Interviewer: The target is a CHAP domain-containing protein from Pseudomonadota.

Target sequence: MVNVDEFADELRANAGKISQRQCATYVRKALAAGGANTDAHPAEAKNYGSLLARNGYSIVPIDEPERFIPKKGDIVVFQPAKGGNKAGHIQGYDGKNWVSDFVQTGFWPGPVYRRERPSYVVYRP

Starting binder: SELEILQRMLRIIEAGIPILIRMFARNERRPGGDPQLALELRDAIEDLFDARQNTRDAIKEYKRAHQ

The two are predicted to dock like this:
């Protein structure tokens, strides 16, 4: 079982102020810090669902991100936004903010995601 | 040539990214830093990252199609 406090602490400690295009690496390191098995991890963020599932994460159904109340340790996996990074995106909730390789200002990691609103899945340990 | 135009656009984008990052960093560090400017610079940097990759992809496809 993933330790959400260790996950969140590692994620926040490493995050920068702006994107570094390394969201999967940063979230994966935080998962490992929380005790997840990250062996044979996918290369791209969009494919992380199976890694999360085998570490005991469950899918959280949500209707709208604007009304969703996240919990520390929640993870969102995004499919690519048209015109954006083909690897998609992954982020975790540290109790205050959505965080990836940087501290985000909201649920959507950037302008292309806010505009295109690609599909996503929320995972909870 | 069309390829040279694409390559020049890529170099302009690549040159702009560190400039915007430096502007963001200076705004964050200064006592009178503008929070709205910080938000706009973060978005602009992300848009340039996307433009960089899309231009690289266009160059790759142009070369493939004209080999």
């Amino acid at each position: 079982m993933v330790n959400v406090d260790e996950f969140a602490d590692e994620l926040r400690a490493n995050a920068g102020k702006i994107s570094q295009r390394q969201c999967a690496t940063y979230v994966r390191k935080a998962l490992a810090a929380g005790g997840a098995n990250t062996d044979a991890h996918p290369a791209e963020a969009k494919n992380y669902g199976s890694l999360l599932a085998r570490n005991g994460y469950s899918i959280v159904p949500i209707d709208e991100p604007e009304r969703f109340i996240p919990k520390k340790g929640d993870i969102v996996v995004f499919q690519p936004a048209k015109g954006g990074n083909k690897a998609g995106h992954i982020q975790g909730y540290d109790g205050k903010n959505w965080v990836s390789d940087f501290v985000q200002t909201g649920f959507w990691p950037g302008p292309v995601y806010r505009r295109e609103r690609p599909s996503y899945v929320v995972y909870r340990p | 040539s069309e390829l040279e135009i694409l390559q020049r656009m890529l170099r302009i984008i690549e040159a702009g990214i560190p400039i915007l990052i430096r502007m963001f960093a200076r705004n964050e560090r200064r006592p009178g830093g503008d929070p709205q400017l910080a938000l706009e610079l973060r978005d602009a940097i992300e848009d340039l990252f996307d433009a960089r990759q899309n231009t690289r992809d266009a160059i790759k496809e142009y070369k493939r199609a004209h080999q």

Designer: Every structure and binding outcome here is predicted, not measured.

Interviewer: Round one changes the binder's E to R at position 28. What is the net effect on binding?

Designer: A large predicted loss. E28, on the binder's first helix, forms a salt bridge with the target's K17. Arginine puts a positive charge beside that lysine, probably turning attraction into repulsion, and the variant has no reliable placement on the target. The starting design remains the current lead.

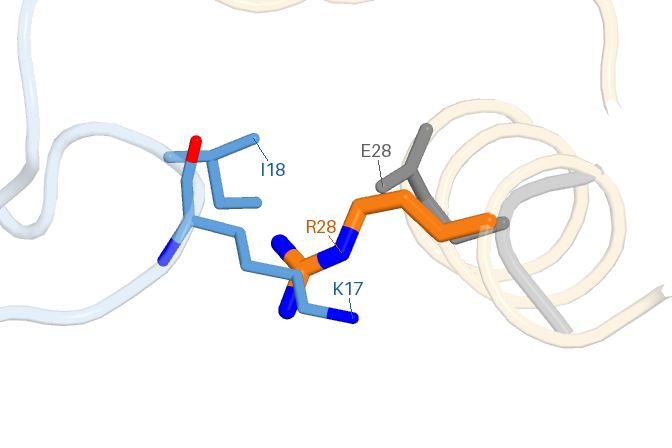
E to R at position 28, laid onto the earlier pose near target K17 and I18, with the old side chain gray, the new one orange and target residues blue. These views use one predicted model apiece and draw its polar contacts as dashes; the text counts only contacts that most of the models share.

Interviewer: What's the verdict on I to T at position 45?

Designer: Neutral, with predicted binding about the same. On the second helix, I45 only grazes the target's I18. Threonine rests against it, but the binder's I21 loses its own contact there. The two changes may cancel, and the mutation isn't kept.

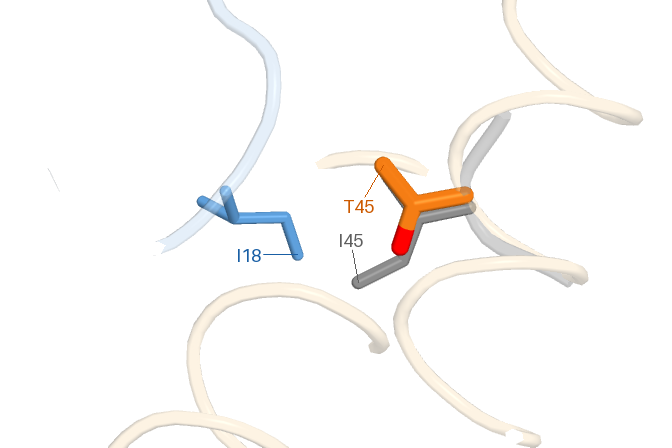
I to T at position 45, with target I18.

Interviewer: Could D to H at position 57 give a tighter hold?

Designer: No, a looser hold is predicted. D57, further along the second helix, pairs with the target's K86. Histidine is mostly uncharged and would give up that salt bridge, which may be why the docking becomes uncertain. Aspartate stays.

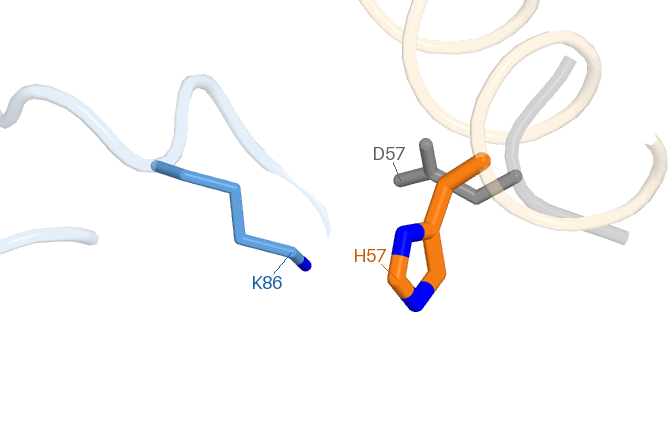
D to H at position 57, with target K86.

Interviewer: How does binding change overall with F to L at position 24?

Designer: It drops sharply in the prediction. F24 lies on the first helix against the target's K17 and I18, and with leucine no clear binding arrangement emerges. Leucine is hydrophobic too, so the ring's broad, flat surface is probably what matters. The lead keeps it.

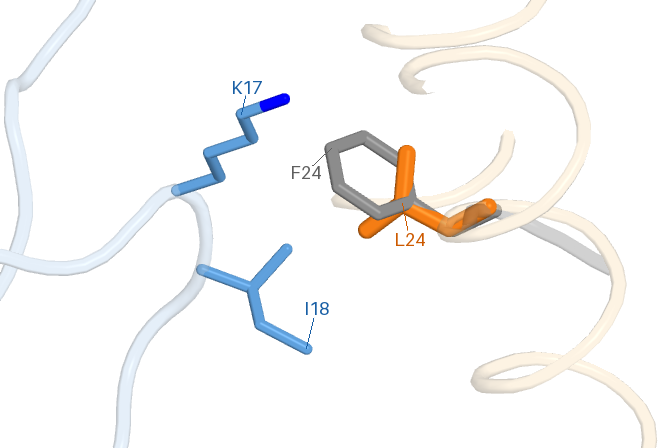
F to L at position 24, laid onto the earlier pose near target K17 and I18.

Interviewer: What's the call on E to Q at position 46?

Designer: Favourable: predicted binding improves. E46, midway along the second helix, hydrogen-bonds to the target's S19, forms a salt bridge with its R21 and touches its P111. Glutamine gives up those polar links, sits against S19 and P111, and hydrogen-bonds to the backbone of the target's P109. Its amide can donate a hydrogen to a backbone carbonyl, which charged glutamate cannot, and that likely explains the gain. This becomes the current lead.

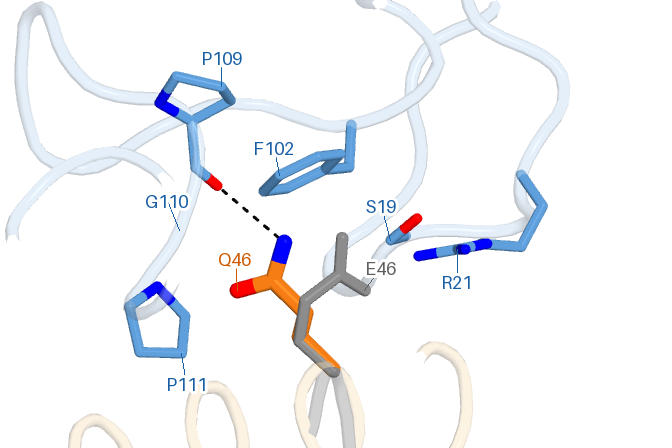
E to Q at position 46, with target S19, R21, P109 and P111.

Interviewer: Might R to E at position 52 strengthen the grip?

Designer: No, the predicted grip is far weaker. R52, on the second helix, has no consistent contact with the target, and the glutamate variant can't be placed with confidence. The contacts don't explain this loss. The lead is unchanged.

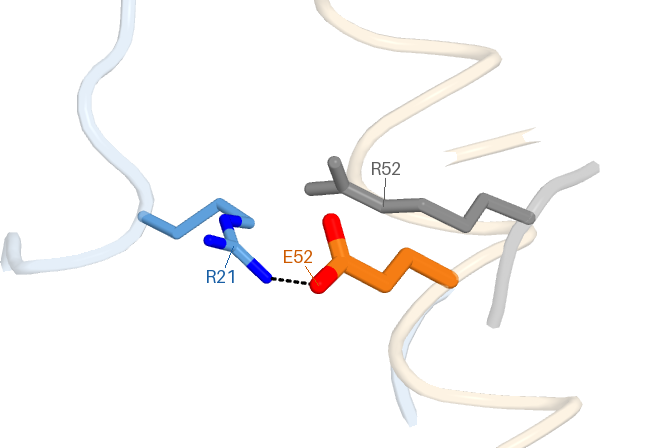
R to E at position 52, with target R21.

Interviewer: What is the net result of Q to N at position 46?

Designer: A large loss in predicted binding. Asparagine keeps the amide but is one carbon shorter, so it may fail to reach the target's P109 backbone while staying against S19 and P111. The modelled complex becomes unreliable, and glutamine stays.

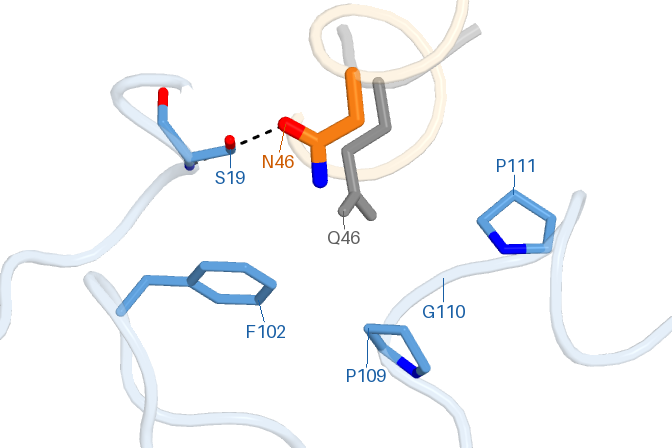
Q to N at position 46, with target S19, P109 and P111.

Interviewer: And the verdict on F to T at position 49?

Designer: Unfavourable, with much weaker binding expected. F49, on the second helix, lies against the target's R21, and aromatic rings suit arginine's flat, charged end. Small, branched threonine probably can't cover that surface. Its position on the target is unresolved, so F49 remains.

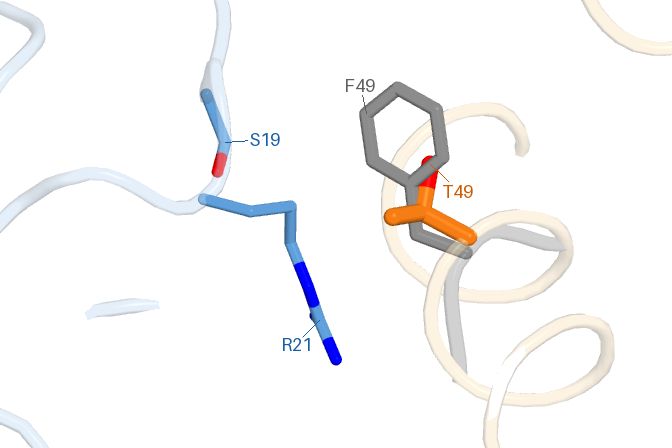
F to T at position 49, laid onto the earlier pose near target S19 and R21.

Interviewer: Could N to F at position 54 make the binder hold on more firmly?

Designer: No, the computed hold is much looser. N54, on the second helix, hydrogen-bonds to the backbone of the target's G83. Phenylalanine can't make that bond and may crowd the loop. No convincing complex results, and the mutation is dropped.

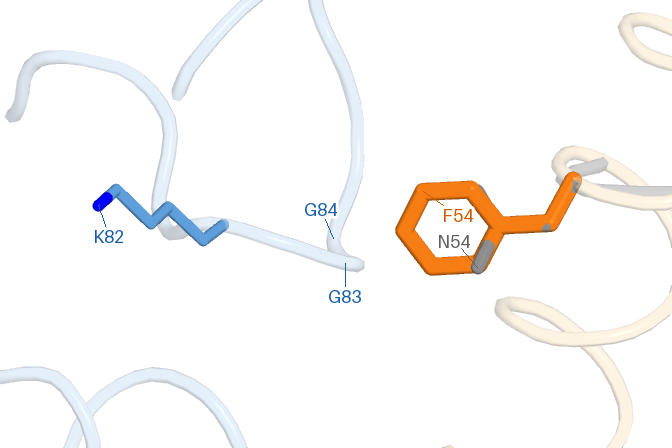
N to F at position 54, laid onto the earlier pose near target K82, G83 and G84.

Interviewer: What does L to H at position 39 do to binding on balance?

Designer: It brings a steep predicted loss. In the current lead, L39 sits near the start of the second helix, touching the target's T105. Histidine is more polar and more rigid, so it may fit that spot poorly, though the variant's placement is too uncertain to tell. Leucine stays.

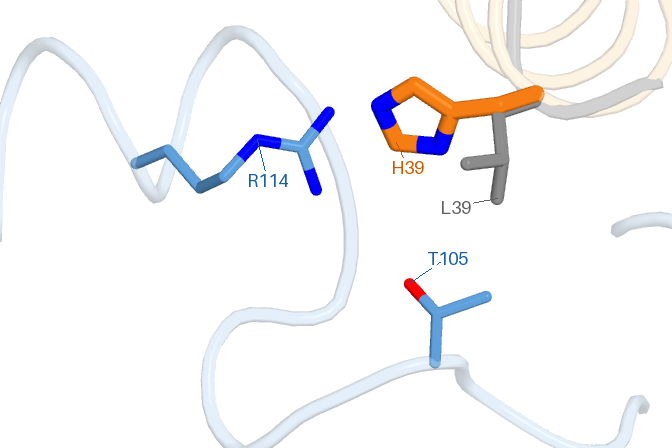
L to H at position 39, laid onto the earlier pose near target T105 and R114.

Interviewer: How do you judge D to Y at position 57?

Designer: Unfavourable, with far weaker predicted binding and no dependable docking. Like histidine, tyrosine removes the negative charge facing the target's K86. Both results suggest that a ring is a poor substitute for that salt bridge. D57 is retained.

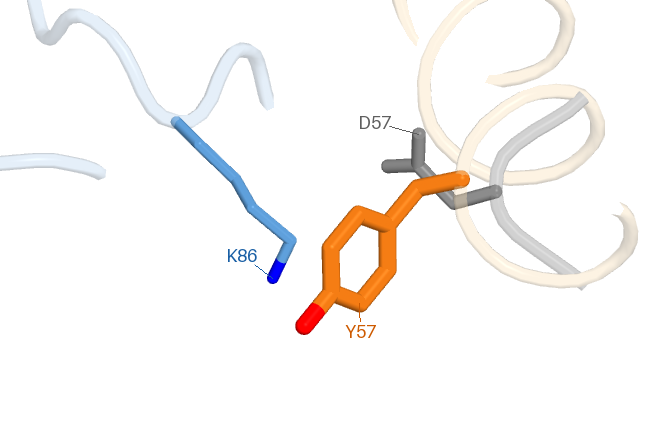
D to Y at position 57, with target K86.

Interviewer: Would D to Y at position 50 tighten the hold?

Designer: No, it's predicted to loosen it greatly. D50, on the second helix, forms a salt bridge with the target's R21 and nestles against its G84. Tyrosine removes the charge and adds bulk close to the loop's backbone. Either could explain why the variant finds no settled position, and the lead stands.

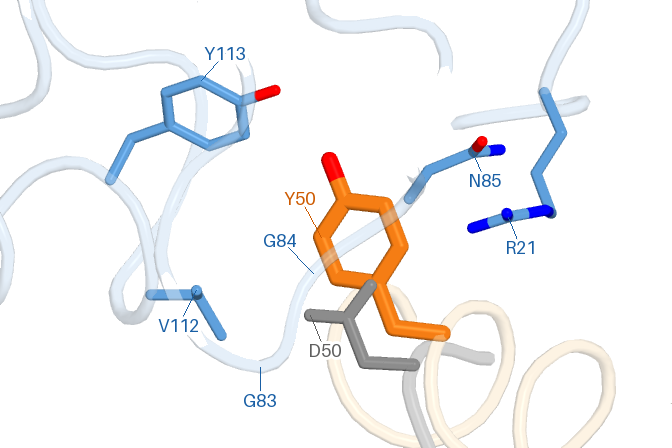
D to Y at position 50, with target R21, G83, G84 and N85.

Interviewer: What's the net effect of Q to D at position 53?

Designer: A net gain in predicted binding. Q53, on the second helix, makes no lasting contact, whereas aspartate forms a salt bridge with the target's R21. The binder's R52 now also lies close to that arginine, an unfavourable pairing of positive charges, but the new bridge seems to outweigh it. The current lead now carries Q46 and D53.

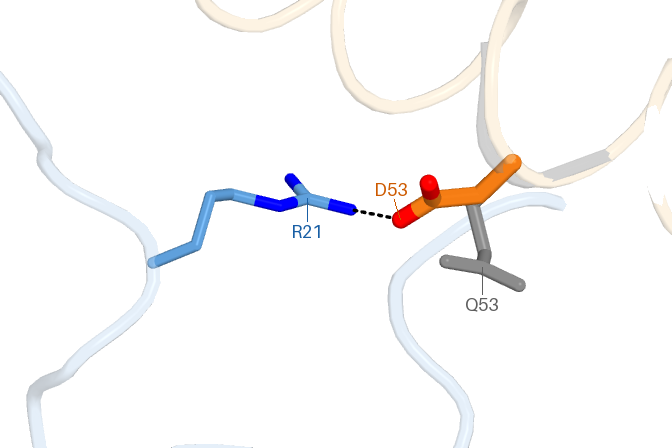
Q to D at position 53, with target R21.

Interviewer: What's the verdict on D to N at position 43?

Designer: Unfavourable, with modelled binding much weaker. D43, on the second helix, touches the target's P111 and forms a salt bridge with its R114. Asparagine is nearly the same size but neutral, and it leaves the docking in doubt. That points to the charge as the important feature, so D43 stays.

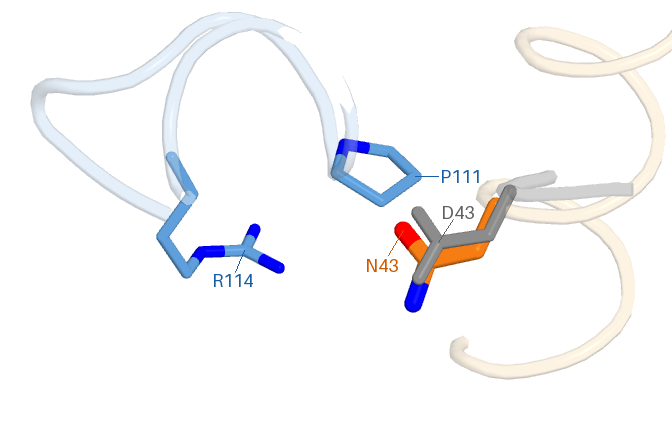
D to N at position 43, with target P111 and R114.

Interviewer: Could Q to E at position 46 give this lead a firmer hold?

Designer: No, the predicted hold is looser. Glutamate recovers its hydrogen bond to the target's S19 and its salt bridge with R21, and still touches P111, but the bond to the P109 backbone goes. Evidently a salt bridge isn't automatically worth more than a well-placed neutral hydrogen bond. Q46 is kept.

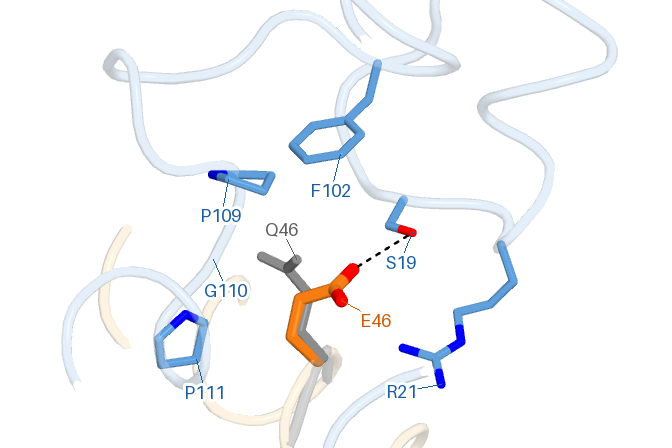
Q to E at position 46, with target S19, R21, P109 and P111.

Interviewer: What is the overall effect of F to I at position 49?

Designer: A large computed loss, with no trustworthy placement. Isoleucine is hydrophobic, yet it does not replace the ring against the target's R21. Together with threonine, this suggests a need for a flat aromatic face, although both replacements also branch near the backbone, which can suit a helix poorly. F49 stays.

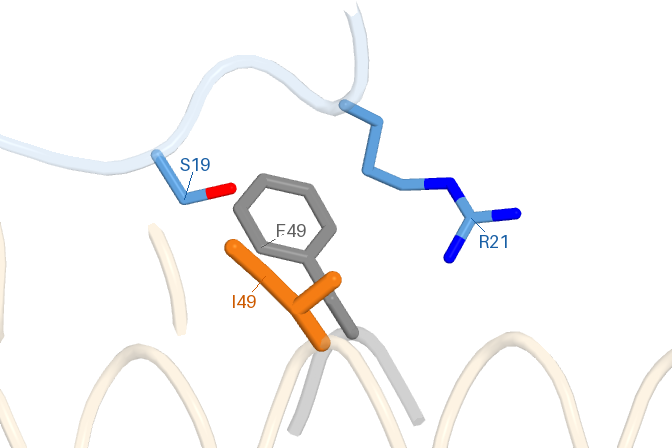
F to I at position 49, with target S19 and R21.

Interviewer: And what's the call on R to E at position 52 in the current lead?

Designer: Favourable: binding is predicted to improve. Glutamate replaces the like-charge encounter with the target's R21 by a salt bridge. The binder's F49 gains contact with target S19 and a backbone hydrogen bond to R21, and the binder's R42 now touches target I18. In exchange, the binder's I21 leaves I18, and its D50 loses the bridge to R21.

This same mutation is strongly unfavourable in round six, and the only difference is D53. Perhaps that aspartate holds R21 within reach of position 52. The mutation is kept.

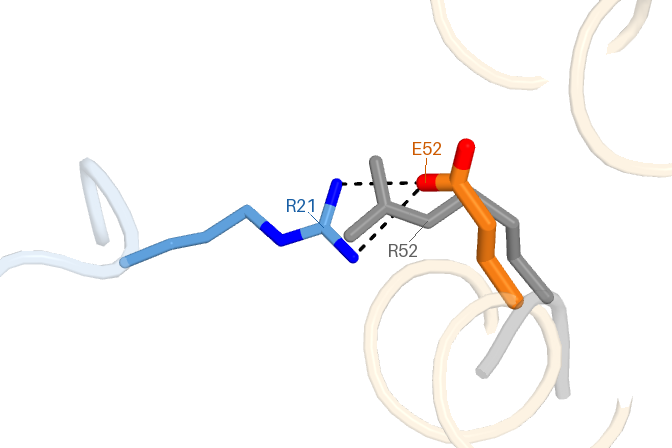
R to E at position 52, with target R21.

Interviewer: Which design comes out best overall?

Designer: This one, which combines E to Q at position 46, Q to D at position 53 and R to E at position 52. It is predicted to bind far better than the start, with a confidently modelled interface.

Final binder: SELEILQRMLRIIEAGIPILIRMFARNERRPGGDPQLALELRDAIQDLFDAEDNTRDAIKEYKRAHQ

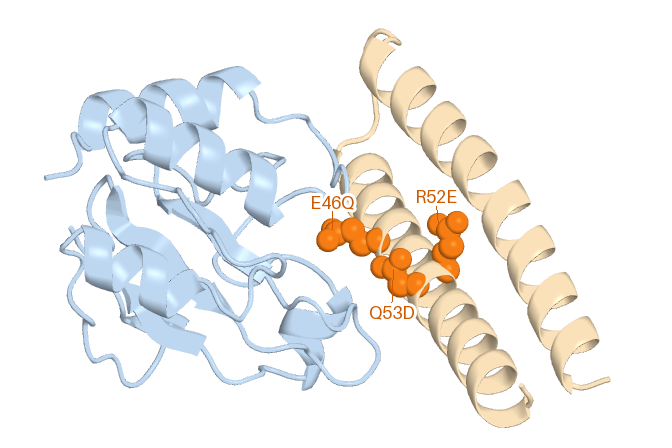
The whole final complex, with the target pale blue, the binder pale orange and the side chains that differ from the start as orange spheres.

Interviewer: So what does this target want from a binder?

Designer: The predictions favour acidic side chains facing its positive, loop-rich surface. Binder E28 meets target K17, D43 meets R114, and E52 and D53 meet R21, with D53 also hydrogen-bonding to N85. E52 helps only with D53 present.

They also favour aromatic rings at binder positions 24, against target K17 and I18, and 49, against S19 and R21. The target's backbone offers further footholds: P109 for the binder's Q46, G83 for its N54, and K17 and V103 for its R42, which no round varies. Position 46 does best with glutamine's combination of length and neutral amide.

The predictions argue against reversing the charge at binder position 28, neutralising 43, replacing either aromatic with a smaller side chain, or putting rings at 39, 50, 54 or 57. The evidence for L39 and D57 comes from earlier leads, since neither makes a steady contact in the final complex, where the binder's K60 sits near the like-charged target K86. Each preference is best read in the context of its neighbours.